User: The target is sporulation protein YqfC from Clostridiaceae.

Target sequence: MANKFDIPREAIEKIPKITIIGDEELTIENHGGILSFTDNEIRVKTCLGKMILKGRNFEIAYLSETTITVSGVFISFNLERRGDVDE

Starting binder: QELAKALGFADPEGAKSRALFILKKLENSESFLKFLVEADFSPELQKLKGKSIAELKKIFEKDAELALKFIAFLSEKIGKGIQDLGEFIRKESQ

Co-folded model of the target and the binder:
């Protein structure tokens, strides 16, 4: 099982990539899974912490183990940093 | 839970949130209500048979693992995965 380029352990927990197209479509790549989903709030786990999306009329356009695309009206985005456990 | 992560959820609680969302979105969909009445639930989902939307919401509030299995069941019956289920929900909720 030769691997000429070992993937660092940091790359296993890939950094989330968020793409927003206008104010009506948002994609999160490399998510750690949906924590909750409502019409106006989505909470998503990532290696950086919890990503919290607020808006209206949220619907899932695509969902896989690593990627979610959401349609709706986006109002705000917040990252609750992962760090409280390490104290 | 590996099933939860394969479906895109962090854990069964995420799937519970999705199941409750689905029930809310489709509570007035005649085709969804007919599907629930006519569904041939697996043995582990038999307690869902004959339940109203309100009763299902209460059941899933108490049992996230059952909600996860319900999502998996819907994904298989309505489509070939969570994407097809999402398209069904969007279409039926208009």
């Amino acid at each position: 099982m030769a691997n000429k380029f070992d993937i660092p352990r940091e790359a296993i927990e890939k950094i989330p990539k968020i793409t927003i197209i206008g104010d009506e479509e948002l994609t999160i790549e490399n998510h750690g899974g949906i924590l909750s989903f409502t019409d106006n709030e989505i909470r998503v786990k990532t290696c950086l912490g919890k990503m919290i999306l607020k808006g209206r009329n949220f619907e899932i356009a695509y969902l896989s183990e690593t990627t979610i695309t959401v349609s709706g009206v986006f109002i705000s985005f917040n990252l609750e940093r992962r760090g409280d456990v390490d104290e | 839970q590996e099933l939860a992560k394969a479906l895109g959820f962090a854990d069964p609680e995420g799937a519970k949130s999705r199941a409750l969302f689905i029930l809310k979105k489709l509570e007035n969909s005649e085709s969804f209500l007919k599907f629930l009445v006519e569904a041939d639930f697996s043995p582990e989902l038999q307690k869902l048979k004959g339940k109203s939307i309100a009763e299902l919401k209460k059941i899933f509030e108490k049992d996230a693992e059952l909600a996860l299995k319900f999502i998996a069941f819907l994904s298989e019956k309505i489509g070939k995965g969570i994407q097809d289920l999402g398209e069904f929900i969007r279409k039926e909720s208009q």

All structures and binding effects here come from computation rather than measurement.

In the binder, loop residue Gly8 makes a backbone-to-backbone hydrogen bond with the target's Ile34, and Gln83 in helix 6 rests against the target's Tyr62. Does G8E/Q83P give stronger predicted binding than the starting design?

Reply: No, predicted binding weakens sharply, and the mutant cannot be placed reliably on the target. Glutamate may restrict a loop that needs glycine's flexibility, while proline may distort the helix. Either could be responsible.

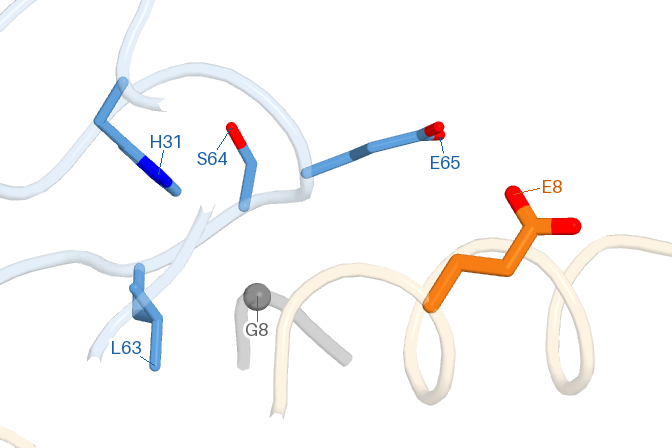
G8E overlaid on the starting pose near target His31, Leu63, Ser64 and Glu65, with the old side chain gray, the new one orange and target residues blue. The close-ups each come from a single predicted structure, whose polar contacts are dashed; a bond that most other predictions lack is treated as absent in the text.

User: The starting design is the current lead, then. Its Lys25, in helix 2, forms a salt bridge with the target's Asp39. Does K25H/Q83M, which also changes the residue against Tyr62, make it a weaker binder?

Reply: Yes, a much weaker one in the prediction, with no dependable pose. Histidine is shorter than lysine and mostly neutral, and methionine lacks glutamine's polar amide, but their effects cannot be separated here.

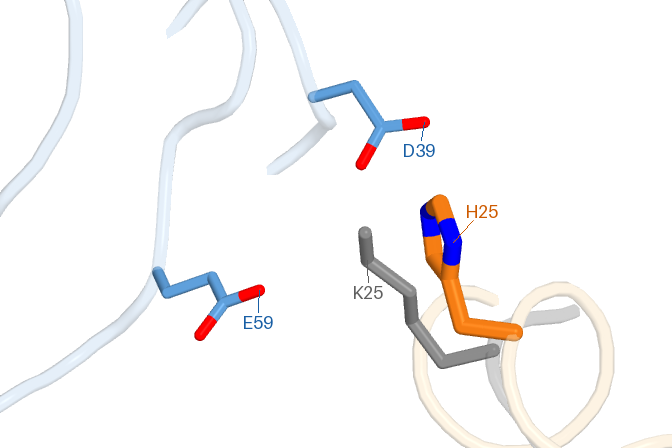
K25H overlaid on the starting pose beside target Asp39 and Glu59.

User: The binder's Leu7, in helix 1, only grazes the target's Leu63. I'm curious whether L7V leaves the target bound more firmly than the current lead does.

Reply: No, it is predicted to bind less firmly, and its placement is uncertain. So slight a contact hardly explains the loss. Valine suits helices less well than leucine, so the cost may lie within the binder.

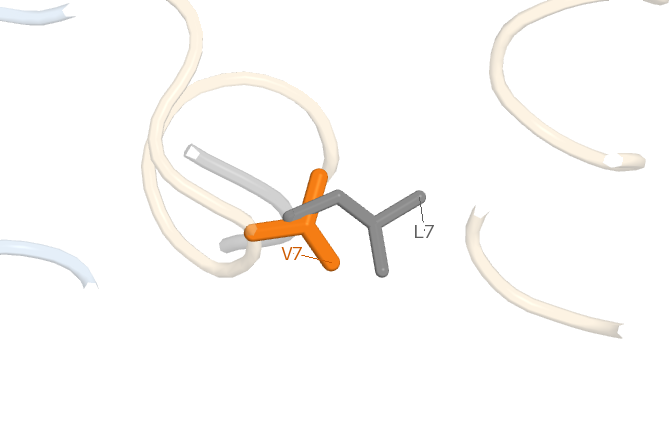
L7V, with no target residue near enough to be drawn.

User: Phe9 in the binder's loop lies against the target's Ile34, and Gly14 in helix 2 just brushes Ile34 and Leu35. Say what F9L/G14M does to the interaction.

Reply: It loosens the modelled interaction greatly, leaving no trustworthy pose. Leucine offers less surface than the aromatic ring, and methionine adds bulk where there may be little room. Either change, or both, could do the damage.

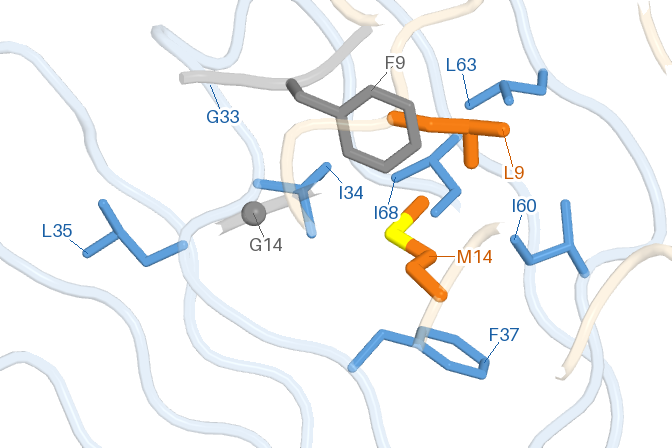
F9L and G14M among target residues including Ile34, Leu35, Phe37 and Leu63.

User: Gly86, in the binder's helix 6, makes only marginal contact with the target's Ile60. What's the likely effect of G86I?

Reply: Likely a large loss in binding, with no convincing complex predicted. Isoleucine branches right next to the backbone, a shape that may fit poorly at this point on the helix.

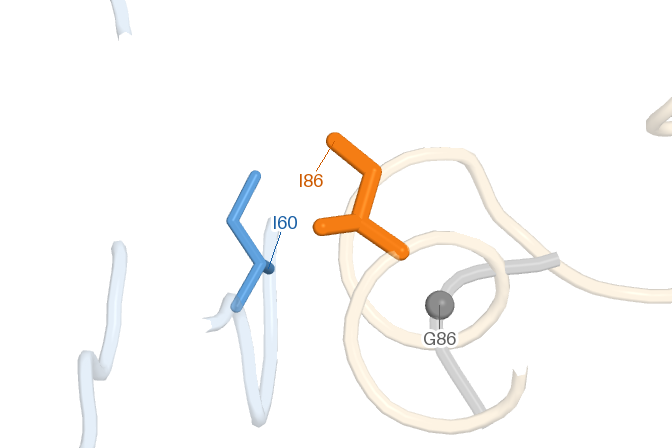
G86I overlaid on the starting pose next to target Ile60.

User: What happens to affinity when F9H alone replaces the binder's ring against the target's Ile34?

Reply: Predicted affinity falls steeply, and the binder has no clear position on the target. Histidine keeps a ring, but a smaller and more polar one, which suggests that this site needs phenylalanine's broad hydrophobic face.

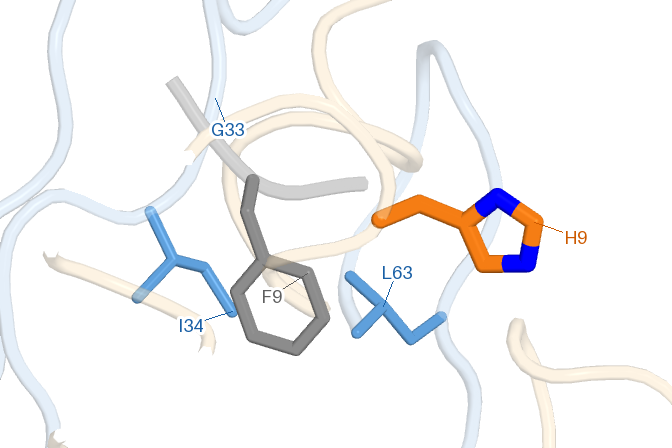
F9H overlaid on the starting pose near target Gly33, Ile34 and Leu63.

User: Does G8R, at the binder glycine whose backbone bonds to the target's Ile34, bring about stronger binding than the current lead's?

Reply: No, computed binding weakens drastically and the pose is unreliable. This mutation isolates position 8. Arginine and glutamate carry opposite charges yet both appear in heavy losses, so bulk or reduced backbone freedom is a likelier cause than charge.

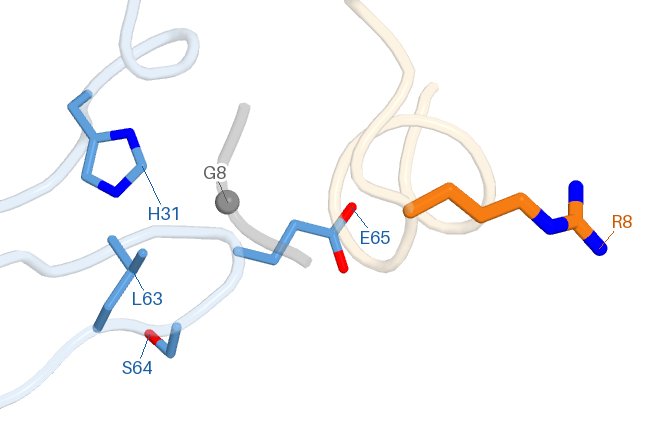
G8R overlaid on the starting pose near target His31, Leu63, Ser64 and Glu65.

User: F9L/Q83L puts leucine at the binder positions touching the target's Ile34 and Tyr62. Does it make a weaker binder?

Reply: Yes, far weaker by prediction, and no binding mode stands out. Keeping position 9 hydrophobic is not sufficient in this pairing, although the change at 83 may contribute to the loss.

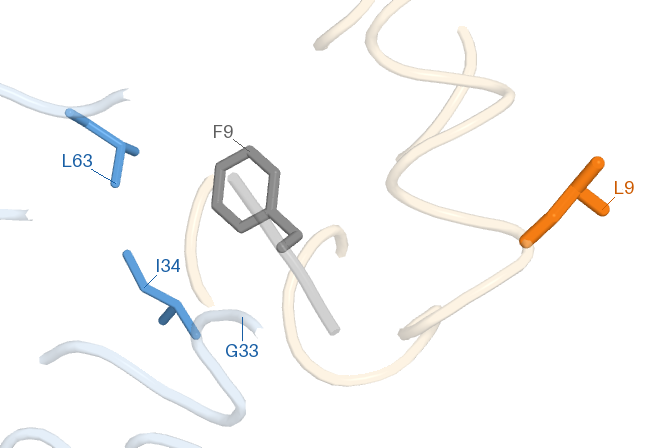
F9L overlaid on the starting pose near target Gly33, Ile34 and Leu63.

User: The binder's Arg18, in helix 2, leans on the target's Ile60, while Lys25 pairs with Asp39. Does R18Q/K25H hold the target more firmly than the current lead does?

Reply: No, less firmly in the model, and the arrangement of the complex is in doubt. Glutamine may cover Ile60 less well than arginine's longer chain, and histidine probably gives up the salt bridge. Neither mutation is tested alone.

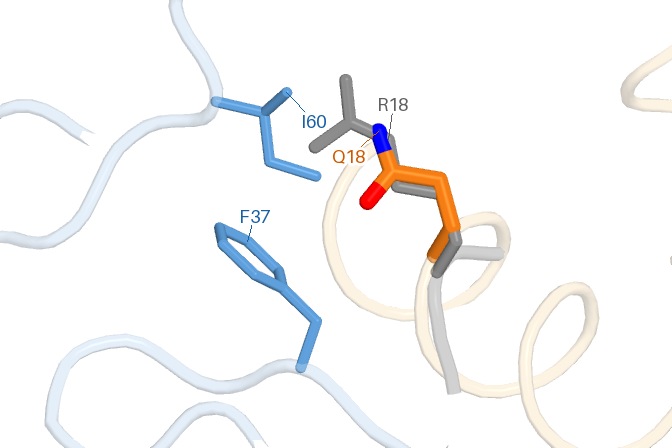
R18Q beside target Phe37 and Ile60.

User: Ala10 in the binder's loop nestles against the target's Gly33, Leu35 and Lys45, and its backbone hydrogen-bonds to that of Ile34. Say what A10Q does to the interaction.

Reply: It is predicted to loosen the interaction severely, with no credible pose remaining. Alanine's methyl group seems to fill a tight space, and a longer side chain could push the loop away from the target strand it pairs with.

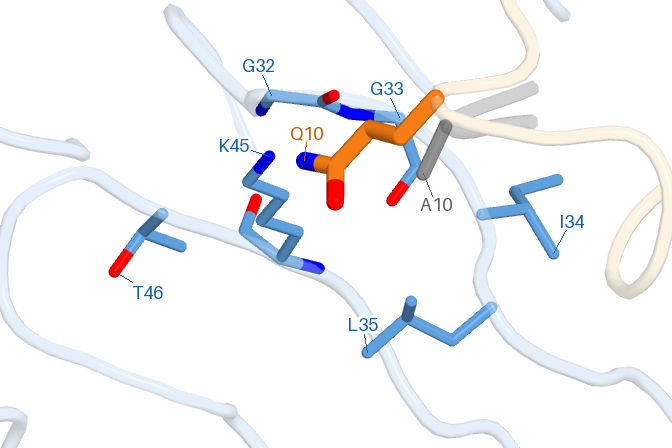
A10Q overlaid on the starting pose near target Gly33, Ile34, Leu35 and Lys45.

User: What's the likely effect of G8E/Q83K, which again alters the binder's backbone partner for target Ile34 and its contact with target Tyr62?

Reply: Likely a major loss in binding, and the mutant finds no settled position. Losing Gly8 could be enough, judging by G8R, so this says little about lysine at 83.

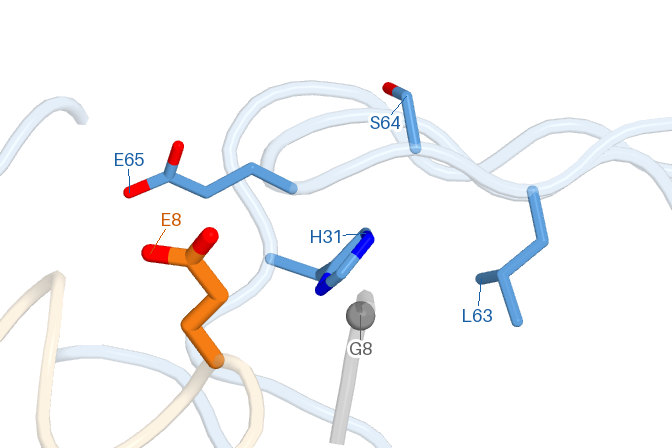
G8E overlaid on the starting pose alongside target His31, Leu63, Ser64 and Glu65.

User: The binder's Phe21, in helix 2, lies across the target's Phe37, Thr38 and Asp39, and Phe9 covers Ile34. What happens to affinity when F9Y/F21D is introduced?

Reply: Computed affinity drops a long way, and the docking is uncertain. Aspartate removes a large packing surface and brings a negative charge near Asp39, both plausible penalties. Tyrosine at 9 adds polarity to a hydrophobic contact, but its share is unknown.

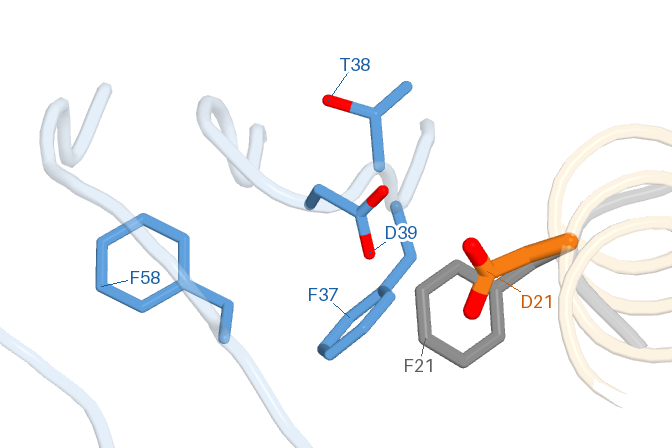
F21D overlaid on the starting pose near target Phe37, Thr38, Asp39 and Phe58.

User: Ser17 in the binder's helix 2 touches the target's Ser36 and hydrogen-bonds to the backbone of Phe37. Does S17A bring about stronger binding?

Reply: No, predicted binding is much weaker, without a well-defined pose. Alanine lacks only the hydroxyl, so that hydrogen bond is probably an important anchor on the target strand.

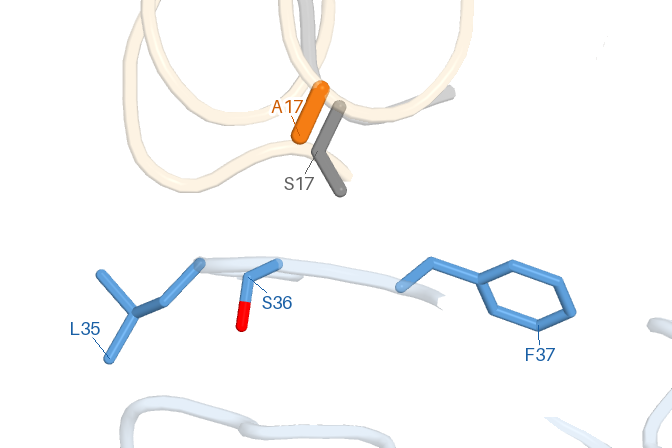
S17A beside target Leu35, Ser36 and Phe37.

User: Ala6 in the binder's helix 1 scarcely reaches the target's Glu65, and Arg18 rests on Ile60. Does A6K/R18Y make this a weaker binder?

Reply: No, a far stronger one in the prediction, and it becomes the current lead. Tyr18 packs against the target's Phe37 as well as Ile60, while Lys6 still only skims Glu65. Elsewhere, the binder's Phe9 gains contact with target Leu63, and its Arg90 with target Glu59. An aromatic ring plausibly suits the hydrophobic Phe37 and Ile60 better than a charged group does, though the two mutations arrive together.

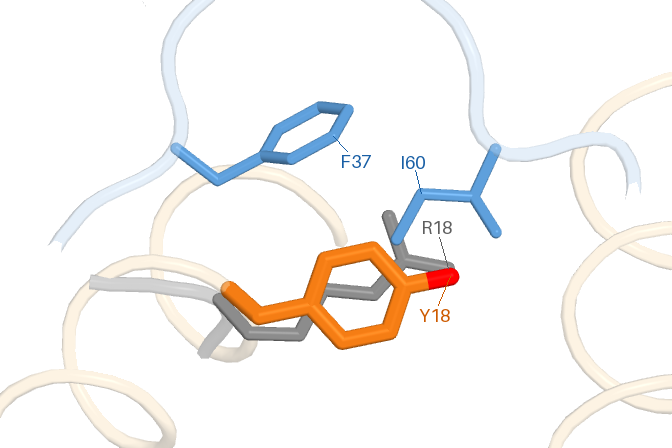
R18Y beside target Phe37 and Ile60.

User: In this new lead, Lys6 is at the fringe of the target's Glu65, and Phe21 contacts target Phe37 and Asp39. I'm curious whether K6A/F21Y leaves the target bound more firmly.

Reply: Yes, more firmly according to the model, so this mutant takes over as the current lead. Tyr21 packs against the target's Phe37, Thr38 and Asp39 and hydrogen-bonds to the backbone of Phe58. The restored Ala6 remains peripheral. Tyrosine probably helps by keeping the ring while adding a polar anchor, though it is not tested alone. Lys6 is evidently dispensable here, which points to Tyr18 as the source of the previous gain.

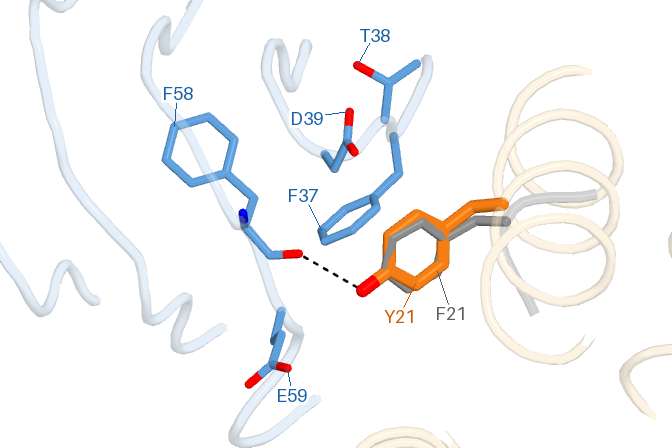
F21Y among target Phe37, Thr38, Asp39, Phe58 and Glu59.

User: The current lead carries Tyr18 and Tyr21, and its Gly86 still hardly meets the target's Ile60. Say what G86L does to the interaction.

Reply: It tightens the predicted interaction, and Leu86 is carried forward. The leucine packs against the target's Ile60, Tyr62 and Leu63, and the binder's Gln83 gains a hydrogen bond to the backbone of Leu63. Leucine seems to fill a hydrophobic gap that glycine leaves open. It branches farther from the backbone than isoleucine and favors helices more, which may explain their opposite results. However, G86I lacks the two tyrosines, so the background could matter too.

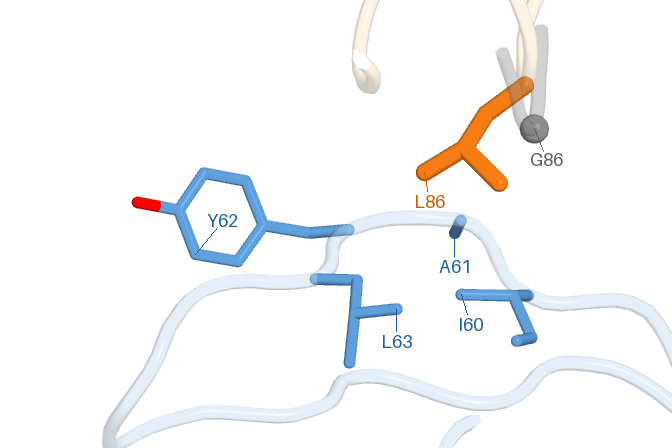
G86L against target Ile60, Ala61, Tyr62 and Leu63.

User: In the current lead, Ala6 barely reaches the target's Glu65, and Lys25 no longer has a steady target contact. What's the likely effect of A6V/K25N?

Reply: Likely no real change in binding, so the current lead stays. Val6 is as peripheral as alanine, and Asn25 hydrogen-bonds to the target's Asp39. That bond brings no evident gain, perhaps because water competes for such polar groups.

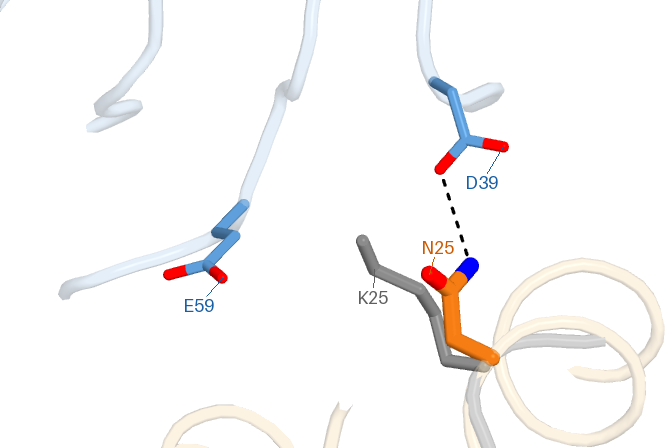
K25N near target Asp39 and Glu59.

User: Which design comes out best overall, and what does this target want from a binder?

Reply: The best is the starting design with R18Y/F21Y/G86L. It is predicted to bind far more strongly than the start, with a confidently modelled interface.

Final binder: QELAKALGFADPEGAKSYALYILKKLENSESFLKFLVEADFSPELQKLKGKSIAELKKIFEKDAELALKFIAFLSEKIGKGIQDLLEFIRKESQ

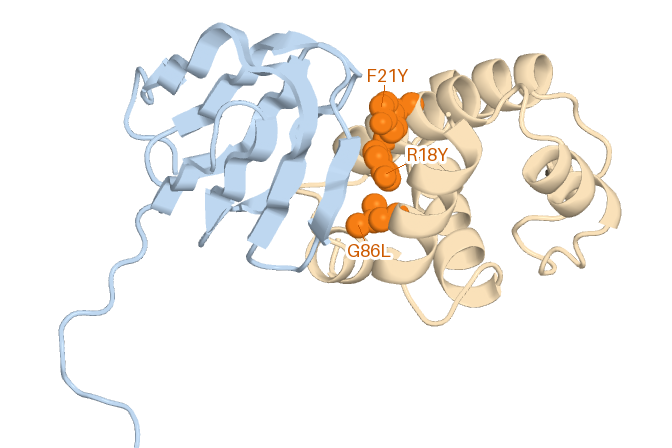
The whole final complex, with the target pale blue, the binder pale orange and side chains that differ from the start as orange spheres.

The predictions favor a binder loop that pairs backbone to backbone with the target's Ile34. That loop does best with glycine at 8, a small alanine at 10, and phenylalanine at 9 to cover target Ile34 and Leu63.

Along helix 2, they favor Ser17 for its hydrogen bond to the target's Phe37 backbone, Tyr18 against target Phe37 and Ile60, and Tyr21 both packing and bonding to the target's Phe58 backbone. The binder's Lys24 keeps a salt bridge with target Asp39, though it is never varied.

In helix 6, they favor leucine at 86 against the target's Ile60, Tyr62 and Leu63. The binder's Ile82 and Gln83 support this patch, but the first is never changed and the second never changed alone. Binder positions 6 and 25 look tolerant in the improved design.

The predictions argue against long side chains at 8 or 10, histidine at 9, valine at 7, removing the hydroxyl at 17 and, at least in the starting design, isoleucine at 86. Aspartate at 21 also looks unfavorable, although that evidence comes from a double mutant.